# Mutations in a minibinder designed against a Streptomyces GIY-YIG nuclease family protein

The target is a GIY-YIG nuclease family protein from an unclassified Streptomyces.

Target sequence, possibly one domain of the protein: MTVSNESRPAAVYRLYDADGALLYIGSAYDPAQRSKKHREKPWWALVARREDEWHPSREAAYVAETEAIKEKMPPGNKISGPGAVAAPAPKPKAAATPLFVLAELDAYFDQLEGEPPAIQFRKLTDLMEAMEKAVHTRRKAIFQELRASGMTYREIGAAVGLSFGRVRQILAEELEPPSDTEESE

Starting binder sequence: SPFEEFFEFLRRRGYSPLEILKSMTALFLILAASGLSDEEEKEFRRVFMRVARELEEEERRRRRHQ

Predicted starting complex, target first:
């Protein structure tokens, strides 16, 4: 016999500091127990109050949690939280990675799992090509912003570890990803 | 390369090729926001496409045994 937990009430819990500022939103069957797992977070020392909003099921609480995080985006939910992907990257950009991007990634791979093997491979190849193109588009946009801020090609190159000639090339053309063995004829 | 080490770490822990590809995609998106060198992109592509090939081979084998 398999035991299910889906019929049990669960809470969306909100953690506030002493001034009433919202620090973190989460959900759990046992909010008191779950909230204690945040003790290692840098904001935990600020927590002064917890409020629980009860829902009829874990699934209902998760939906409400997701909507509340999307609306409020508390500092404790940025970069990590429910559904977040571990990021070995050295620096996040100014804004945290949005949860909907991670959810879209999950959905894409769920759909891919159901495809025939040849289709899976073709779609993964297309994904790799799209990612490379996105990197080059984003890099060009960043260099354009740095130029607009007054940086020279040489200064940009020094900051990112590229020659000034390569920086100029990136800014001057609508380039595809770096010249890998793409079939181009 | 860091991407080769990442792949080997996940494989030794028993993650499937599909799970590895999903993790690598998330990693790429995060790193792209911070910037990737040409060499890093090339190395990522090489590892990613190798794991994609492994997935295809595993899926073909699995379906022959259904």
């Amino acid at each position: 016999m398999t035991v299910s937990n889906e019929s049990r009430p669960a809470a969306v819990y909100r953690l506030y500091d002493a001034d009433g500022a919202l620090l973190y939103i989460g959900s759990a069957y046992d909010p008191a127990q779950r909230s204690k797992k945040h003790r290692e977070k840098p904001w935990w020392a600020l927590v002064a109050r917890r409020e629980d909003e009860w829902h009829p099921s874990r699934e209902a609480a998760y939906v409400a949690e997701t909507e509340a995080i999307k609306e409020k985006m508390p500092p404790g939910n940025k970069i990590s939280g429910p559904g977040a992907v571990a990021a070995p990257a050295p620096k996040p950009k100014a804004a945290a990675t949005p949860l909907f991007v991670l959810a879209e990634l999950d959905a894409y791979f769920d759909q891919l799992e159901g495809e025939p093997p040849a289709i899976q491979f073709r779609k993964l190849t297309d994904l790799m090509e799209a990612m490379e193109k996105a990197v080059h588009t984003r890099r060009k946009a960043i260099f354009q912003e740095l130029r607009a801020s007054g940086m020279t090609y040489r200064e940009i190159g020094a900051a990112v570890g590229l020659s000034f000639g390569r920086v100029r090339q990136i800014l001057a053309e609508e380039l595809e990803p770096p010249s890998d063995t793409e079939e181009s004829e | 390369s860091p991407f080769e080490e990442f792949f080997e770490f996940l494989r030794r822990r028993g993650y499937s090729p599909l799970e590895i590809l999903k993790s690598m995609t998330a990693l790429f998106l995060i790193l792209a926001a911070s910037g990737l060198s040409d060499e890093e992109e090339k190395e990522f592509r090489r590892v990613f496409m190798r794991v994609a090939r492994e997935l295809e081979e595993e899926e073909r084998r699995r379906r022959r045994h259904q």

All structures and binding effects described here are computational predictions, not measurements.

## Helix 2 and the surface around target F109

The predicted grip of the L18N variant on the target loosens sharply. In the parent sequence, meaning the best design so far, binder L18 lies against target F109 and E113. The variant has no reliable bound model, but small, polar asparagine is plausibly a poor cover for the phenyl ring. L18 stays.

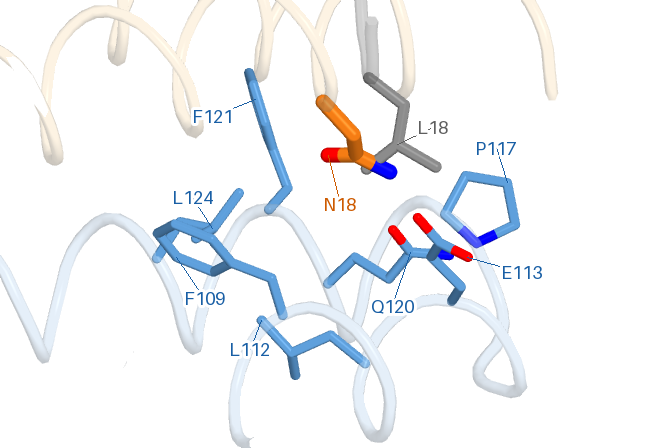
L18N near target F109 and E113, with the old side chain gray, the new one orange and target residues blue. The close-ups each come from a single predicted structure, whose polar contacts are dashed; only those that persist from model to model count as bonds in the text.

Against the parent sequence, L18Y/K22N/R53V likely loses heavily on binding. Besides altering position 18, it removes binder K22, which pairs with target D106 and leans on F109, and binder R53, which touches target F121. Losing these long side chains may matter, but the variant cannot be placed with confidence and no mutation is isolated. All are discarded.

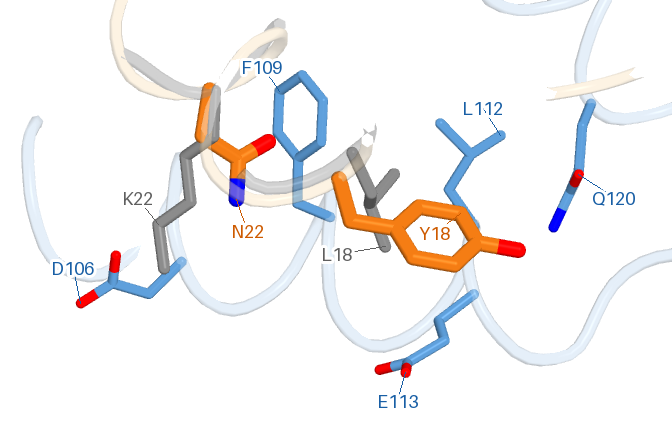
K22N and L18Y laid onto the parent pose, near target D106, F109 and E113.

The modelled interaction between the target and the A33E/S34E/F48W variant suffers greatly. In the parent, binder A33 only grazes target R138 and binder S34 has no stable partner, whereas F48 on helix 3 sits among target L124, M128 and M131. Tryptophan may be too large for this hydrophobic patch, though no dependable pose supports that reading. The set is dropped.

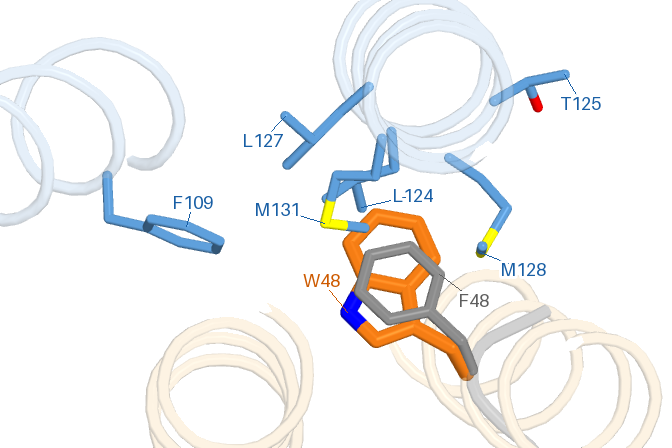
F48W laid onto the parent pose, near target L124, M128 and M131.

If K22L, S34Q and F44V are made, binding to the target is likely to be much poorer. Leucine cannot keep the salt bridge from binder K22 to target D106, and valine has less reach than F44 toward target M128. Either could contribute, but the binding mode is uncertain. The parent sequence stands.

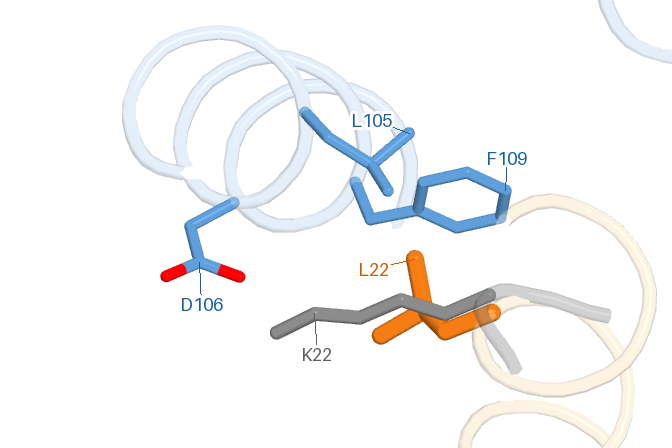
K22L laid onto the parent pose, beside target L105, D106 and F109.

## Target P117, F121 and the adjoining hydrophobic face

Computationally, the binder carrying E59R binds very unfavorably compared with the parent sequence. Binder E59 rests on target P117, close in sequence to the binder's own R60 and R63. Reversing its charge might disturb this arginine-rich end of helix 3, but the contact alone does not explain the loss, and no trustworthy pose emerges. E59 is retained.

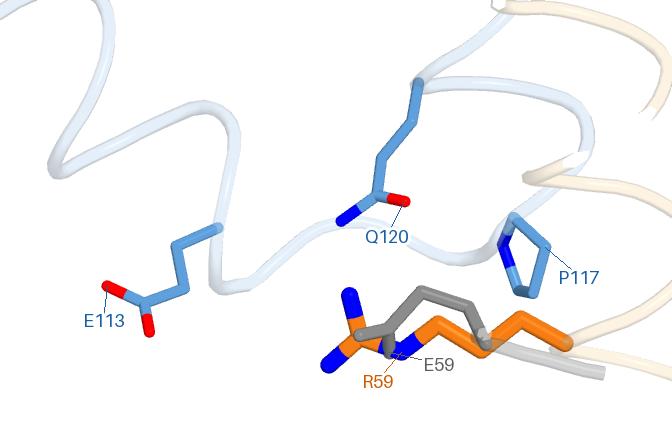
E59R laid onto the parent pose, near target E113, P117 and Q120.

Binding-wise, the L18F/L21Q/E56H variant is predicted to be severely impaired. Binder L18 and L21 share target F109, with L21 also reaching target L124, while binder E56 lies on target P117 and F121. Burying a polar glutamine is one possible cost, although the variant's placement is unresolved. None of the mutations is kept.

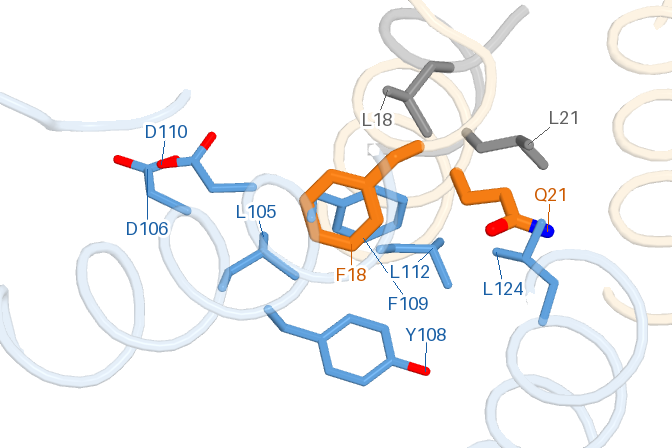
L18F and L21Q laid onto the parent pose, near target F109 and L124.

The computed grip of the L21Y/T25F/L31V/E56W variant weakens greatly. Binder T25 fits against target L105, F109 and M131, one helical turn from binder L21, while binder L31 merely brushes target P90. Aromatic rings at 21 and 25 may overfill the interface, but without a credible pose the other mutations remain suspects too. The variant is set aside.

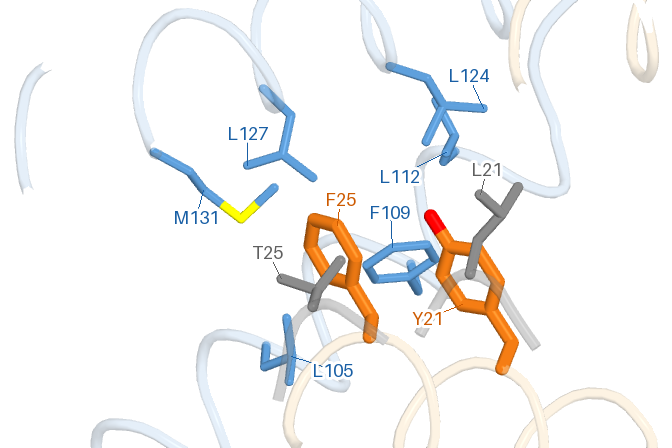
T25F and L21Y laid onto the parent pose, among target L105, F109, L124 and M131.

Relative to the parent sequence, A33S/F48Y/E59S likely loses on binding by a wide margin. Tyrosine would bring a hydroxyl toward target L124, M128 and M131, and serine at 59 offers target P117 less surface. As with F48W, a larger, more polar ring may fit badly, but neither variant isolates position 48 or yields a reliable complex. The parent is unchanged.

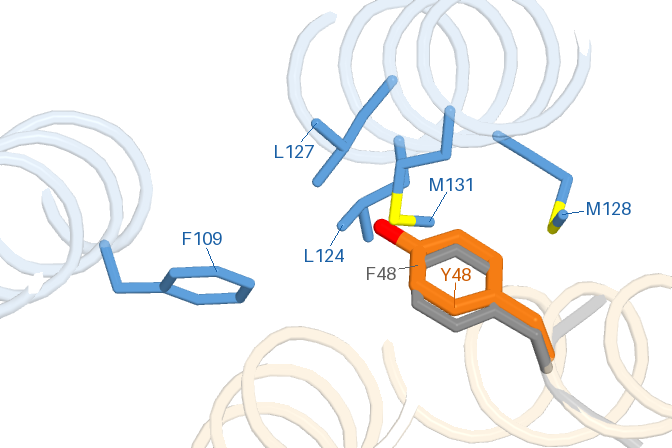
F48Y laid onto the parent pose, near target L124, M128 and M131.

The predicted interaction between the target and the A52I variant suffers badly. Binder A52 nestles against target F121 and L124, whereas isoleucine keeps only L124. The binder shifts: its M49 leaves target F121 and T125, and its R53 leaves F121. New contacts from binder L55 to target F121 and binder R45 to target E132 do not compensate. The branched side chain probably wedges the helices apart, and alanine is kept.

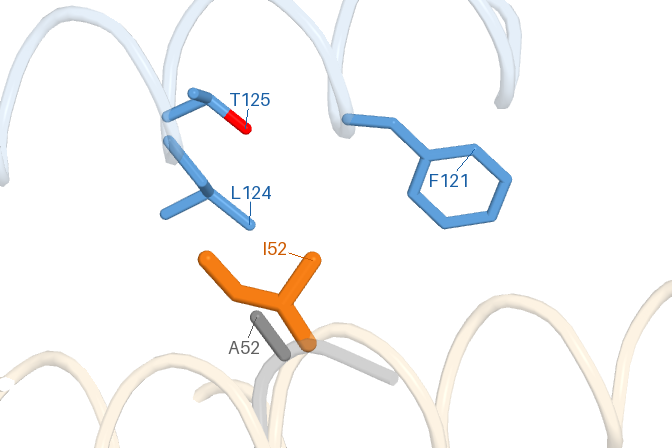
A52I near target F121, L124 and T125, with the parent binder laid onto the new pose.

With R60M, binding to the target is likely to be comparable. The pose moves, but methionine touches target P117 as arginine does, suggesting that this contact depends on the aliphatic chain more than the charge. The parent sequence keeps R60.

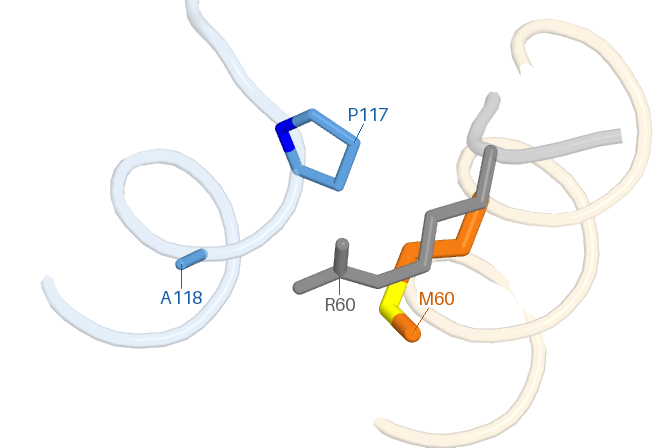
R60M beside target P117 and A118.

## The acidic rim around target D110 and E113

Computationally, the binder carrying L18R binds less favorably than the parent sequence. Arginine still lies against target E113, without forming a salt bridge, and in the shifted pose binder positions 18 and 25 both lose target F109. Poorer coverage of that ring is a plausible cause. The single mutation is not adopted.

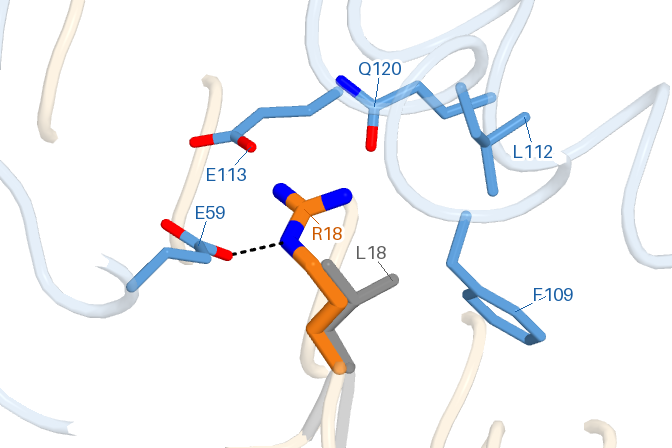
L18R near target F109 and E113, with the parent binder laid onto the new pose.

In predicted binding, the L18R/T25V/E41I variant is improved, and it becomes the parent sequence. Here binder R18 lies along target F109, hydrogen-bonds to its backbone and forms salt bridges with target D110 and E113. Binder V25 keeps threonine's contacts with target L105, F109 and M131, with a methyl replacing the hydroxyl in this nonpolar setting. E41I trades a hydrogen bond to target H136 for packing against target E132.

Elsewhere, binder R63 gains a hydrogen bond to the backbone of target E113, and binder L21 loses target L124. Because L18R alone is unfavorable, the gain appears to require T25V, E41I or both.

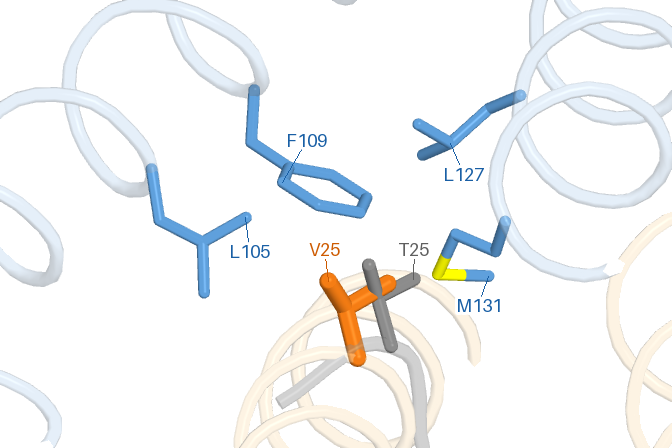
T25V among target L105, F109, L127 and M131.

The modelled grip of the I41K/R60Q/R63Y variant loosens drastically. In the parent, binder I41 meets target E132, binder R60 and R63 touch target P117, and R63 also hydrogen-bonds to the target backbone at E113 and E115. Tyrosine is unlikely to reproduce those bonds, though the uncertain pose and accompanying mutations leave the cause open. The set is rejected.

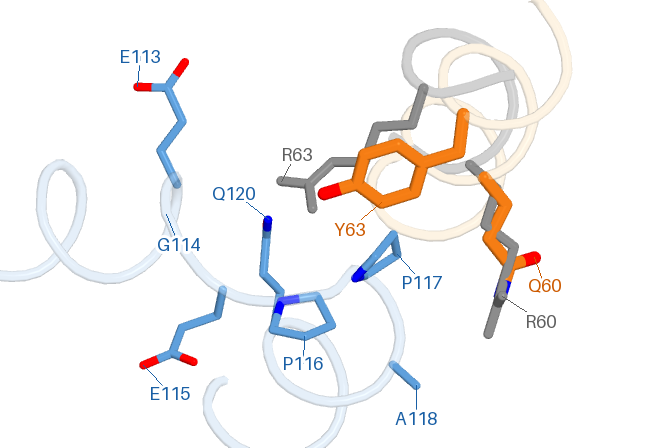
R63Y and R60Q laid onto the parent pose, near target E113, E115 and P117.

## Helix 2 along the target helix from M131 to I142

Against the parent sequence, F28Y likely loses on binding. Binder Y28 retains the contacts of F28 with target M131 and V135 and adds M128, while binder I30 reaches target T97. Further away, binder R18 gains packing against target E113 but loses its salt bridge to D110. That loss may contribute, as the local contacts offer no clear explanation. The parent keeps F28.

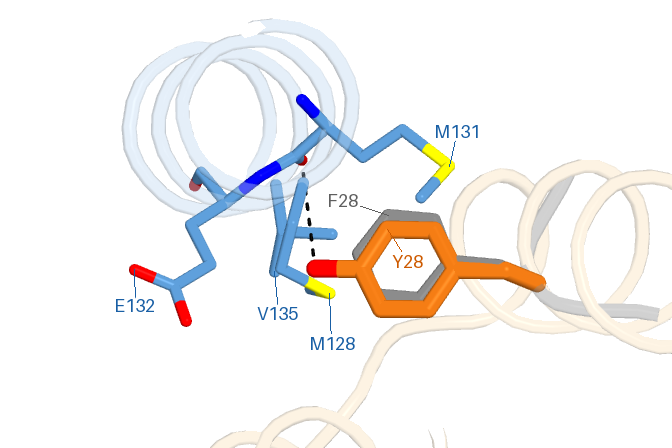
F28Y near target M128, M131 and V135, with the parent binder laid onto the new pose.

The computed interaction between the target and the L27Y/F28Y/S34E/E59A variant benefits, making it the new parent sequence. The mutated binder positions change little in their contacts: 27 still lacks a stable partner, Y28 stays on target M131 and V135, E34 just reaches target I142, and A59 keeps target P117.

The binder does resettle. Its L21 regains target L124, its A32 meets target V135, and its L36 backbone hydrogen-bonds to target R139. In exchange, binder V25, F44 and R63 lose target F109, M128 and E113, respectively. The gain may come from this repositioning, and no single mutation can be credited.

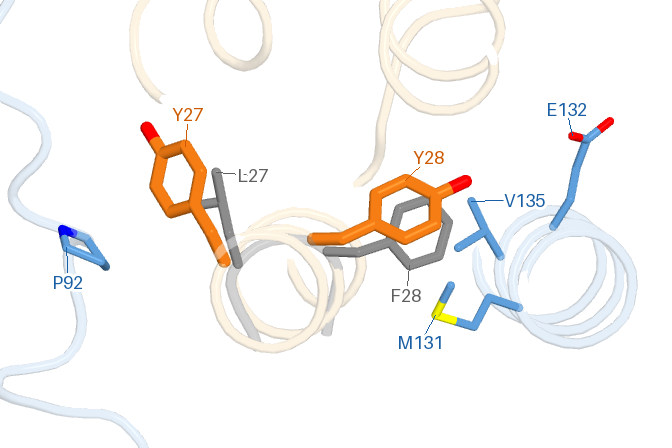
F28Y and L27Y with target P92, M131 and V135, with the parent binder laid onto the new pose.

If E5D, R18L, Y27L and R45K are made, binding is likely to be far poorer. Binder positions 5 and 27 have little or no target contact, and binder K45 preserves arginine's packing against target M128 and salt bridge to E132. Binder L18 covers target F109 and E113 but cannot form the salt bridges to D110 and E113, a plausible though unisolated cause. As the pose shifts, binder A32 leaves target V135, binder V25 and F44 recover their lost contacts, and binder Y28 hydrogen-bonds to the backbone of target M131. Nothing is carried forward.

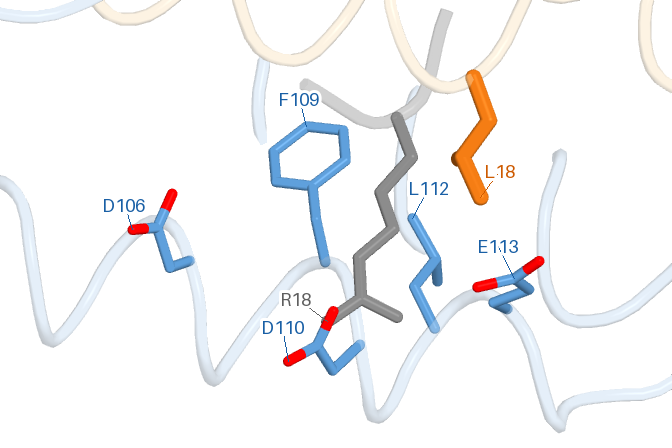
R18L near target F109, D110 and E113.

Computationally, the binder carrying A33E binds more favorably than the parent sequence, and the mutation is kept. Alanine only skims target R138 and I142, whereas glutamate lies against R138 and forms a salt bridge with it. With the accompanying shift, binder R18 packs against target E113 and binder F44 returns to target M128. Charge pairing probably drives the gain, suggesting that the earlier loss with A33E/S34E/F48W arises from the other mutations or the different parent.

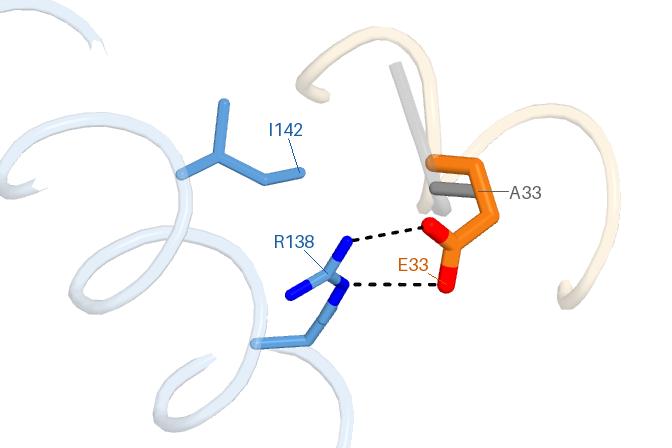
A33E beside target R138 and I142, with the parent binder laid onto the new pose.

## The interface as a whole

The best design carries L18R, T25V, L27Y, F28Y, A33E, S34E, E41I and E59A. Its interface is modelled with confidence, and it is predicted to bind far better than the starting binder.

Final binder sequence: SPFEEFFEFLRRRGYSPREILKSMVAYYLILAEEGLSDEEIKEFRRVFMRVARELEEEARRRRRHQ

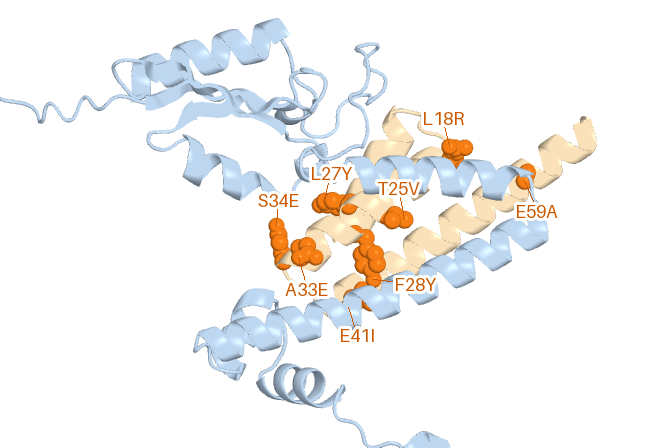
The final complex, with the target pale blue, the binder pale orange and side chains that differ from the start as orange spheres.

The predictions favor a hydrophobic center on binder helices 2 and 3. Modest aliphatic side chains at 21 and 25 cover target L105, F109, L124 and M131. Aromatic rings at 28, 44 and 48, together with binder I41 and M49, follow the target helix from F121 to V135, and position 52 does better with alanine than isoleucine.

Around this center they favor complementary charges. Binder R18, supported by V25, I41 or both, faces target D106, D110 and E113, while binder K22 and R45 pair with target D106 and E132, respectively. At the basic end of the site, binder E33 pairs with target R138, and binder D38 with target R139 and R166. Near target P117, binder R63 holds the backbone of target E115, and position 60 accepts arginine or methionine.

Single mutations argue against asparagine at 18, isoleucine at 52 and arginine at 59. Combined mutations suggest, less certainly, avoiding aromatic rings at 21 and 25, a larger ring at 48, and removal of binder K22 or R63. L18R and F28Y are each unfavorable alone yet present in improved variants, so their predicted value depends on the rest of the binder.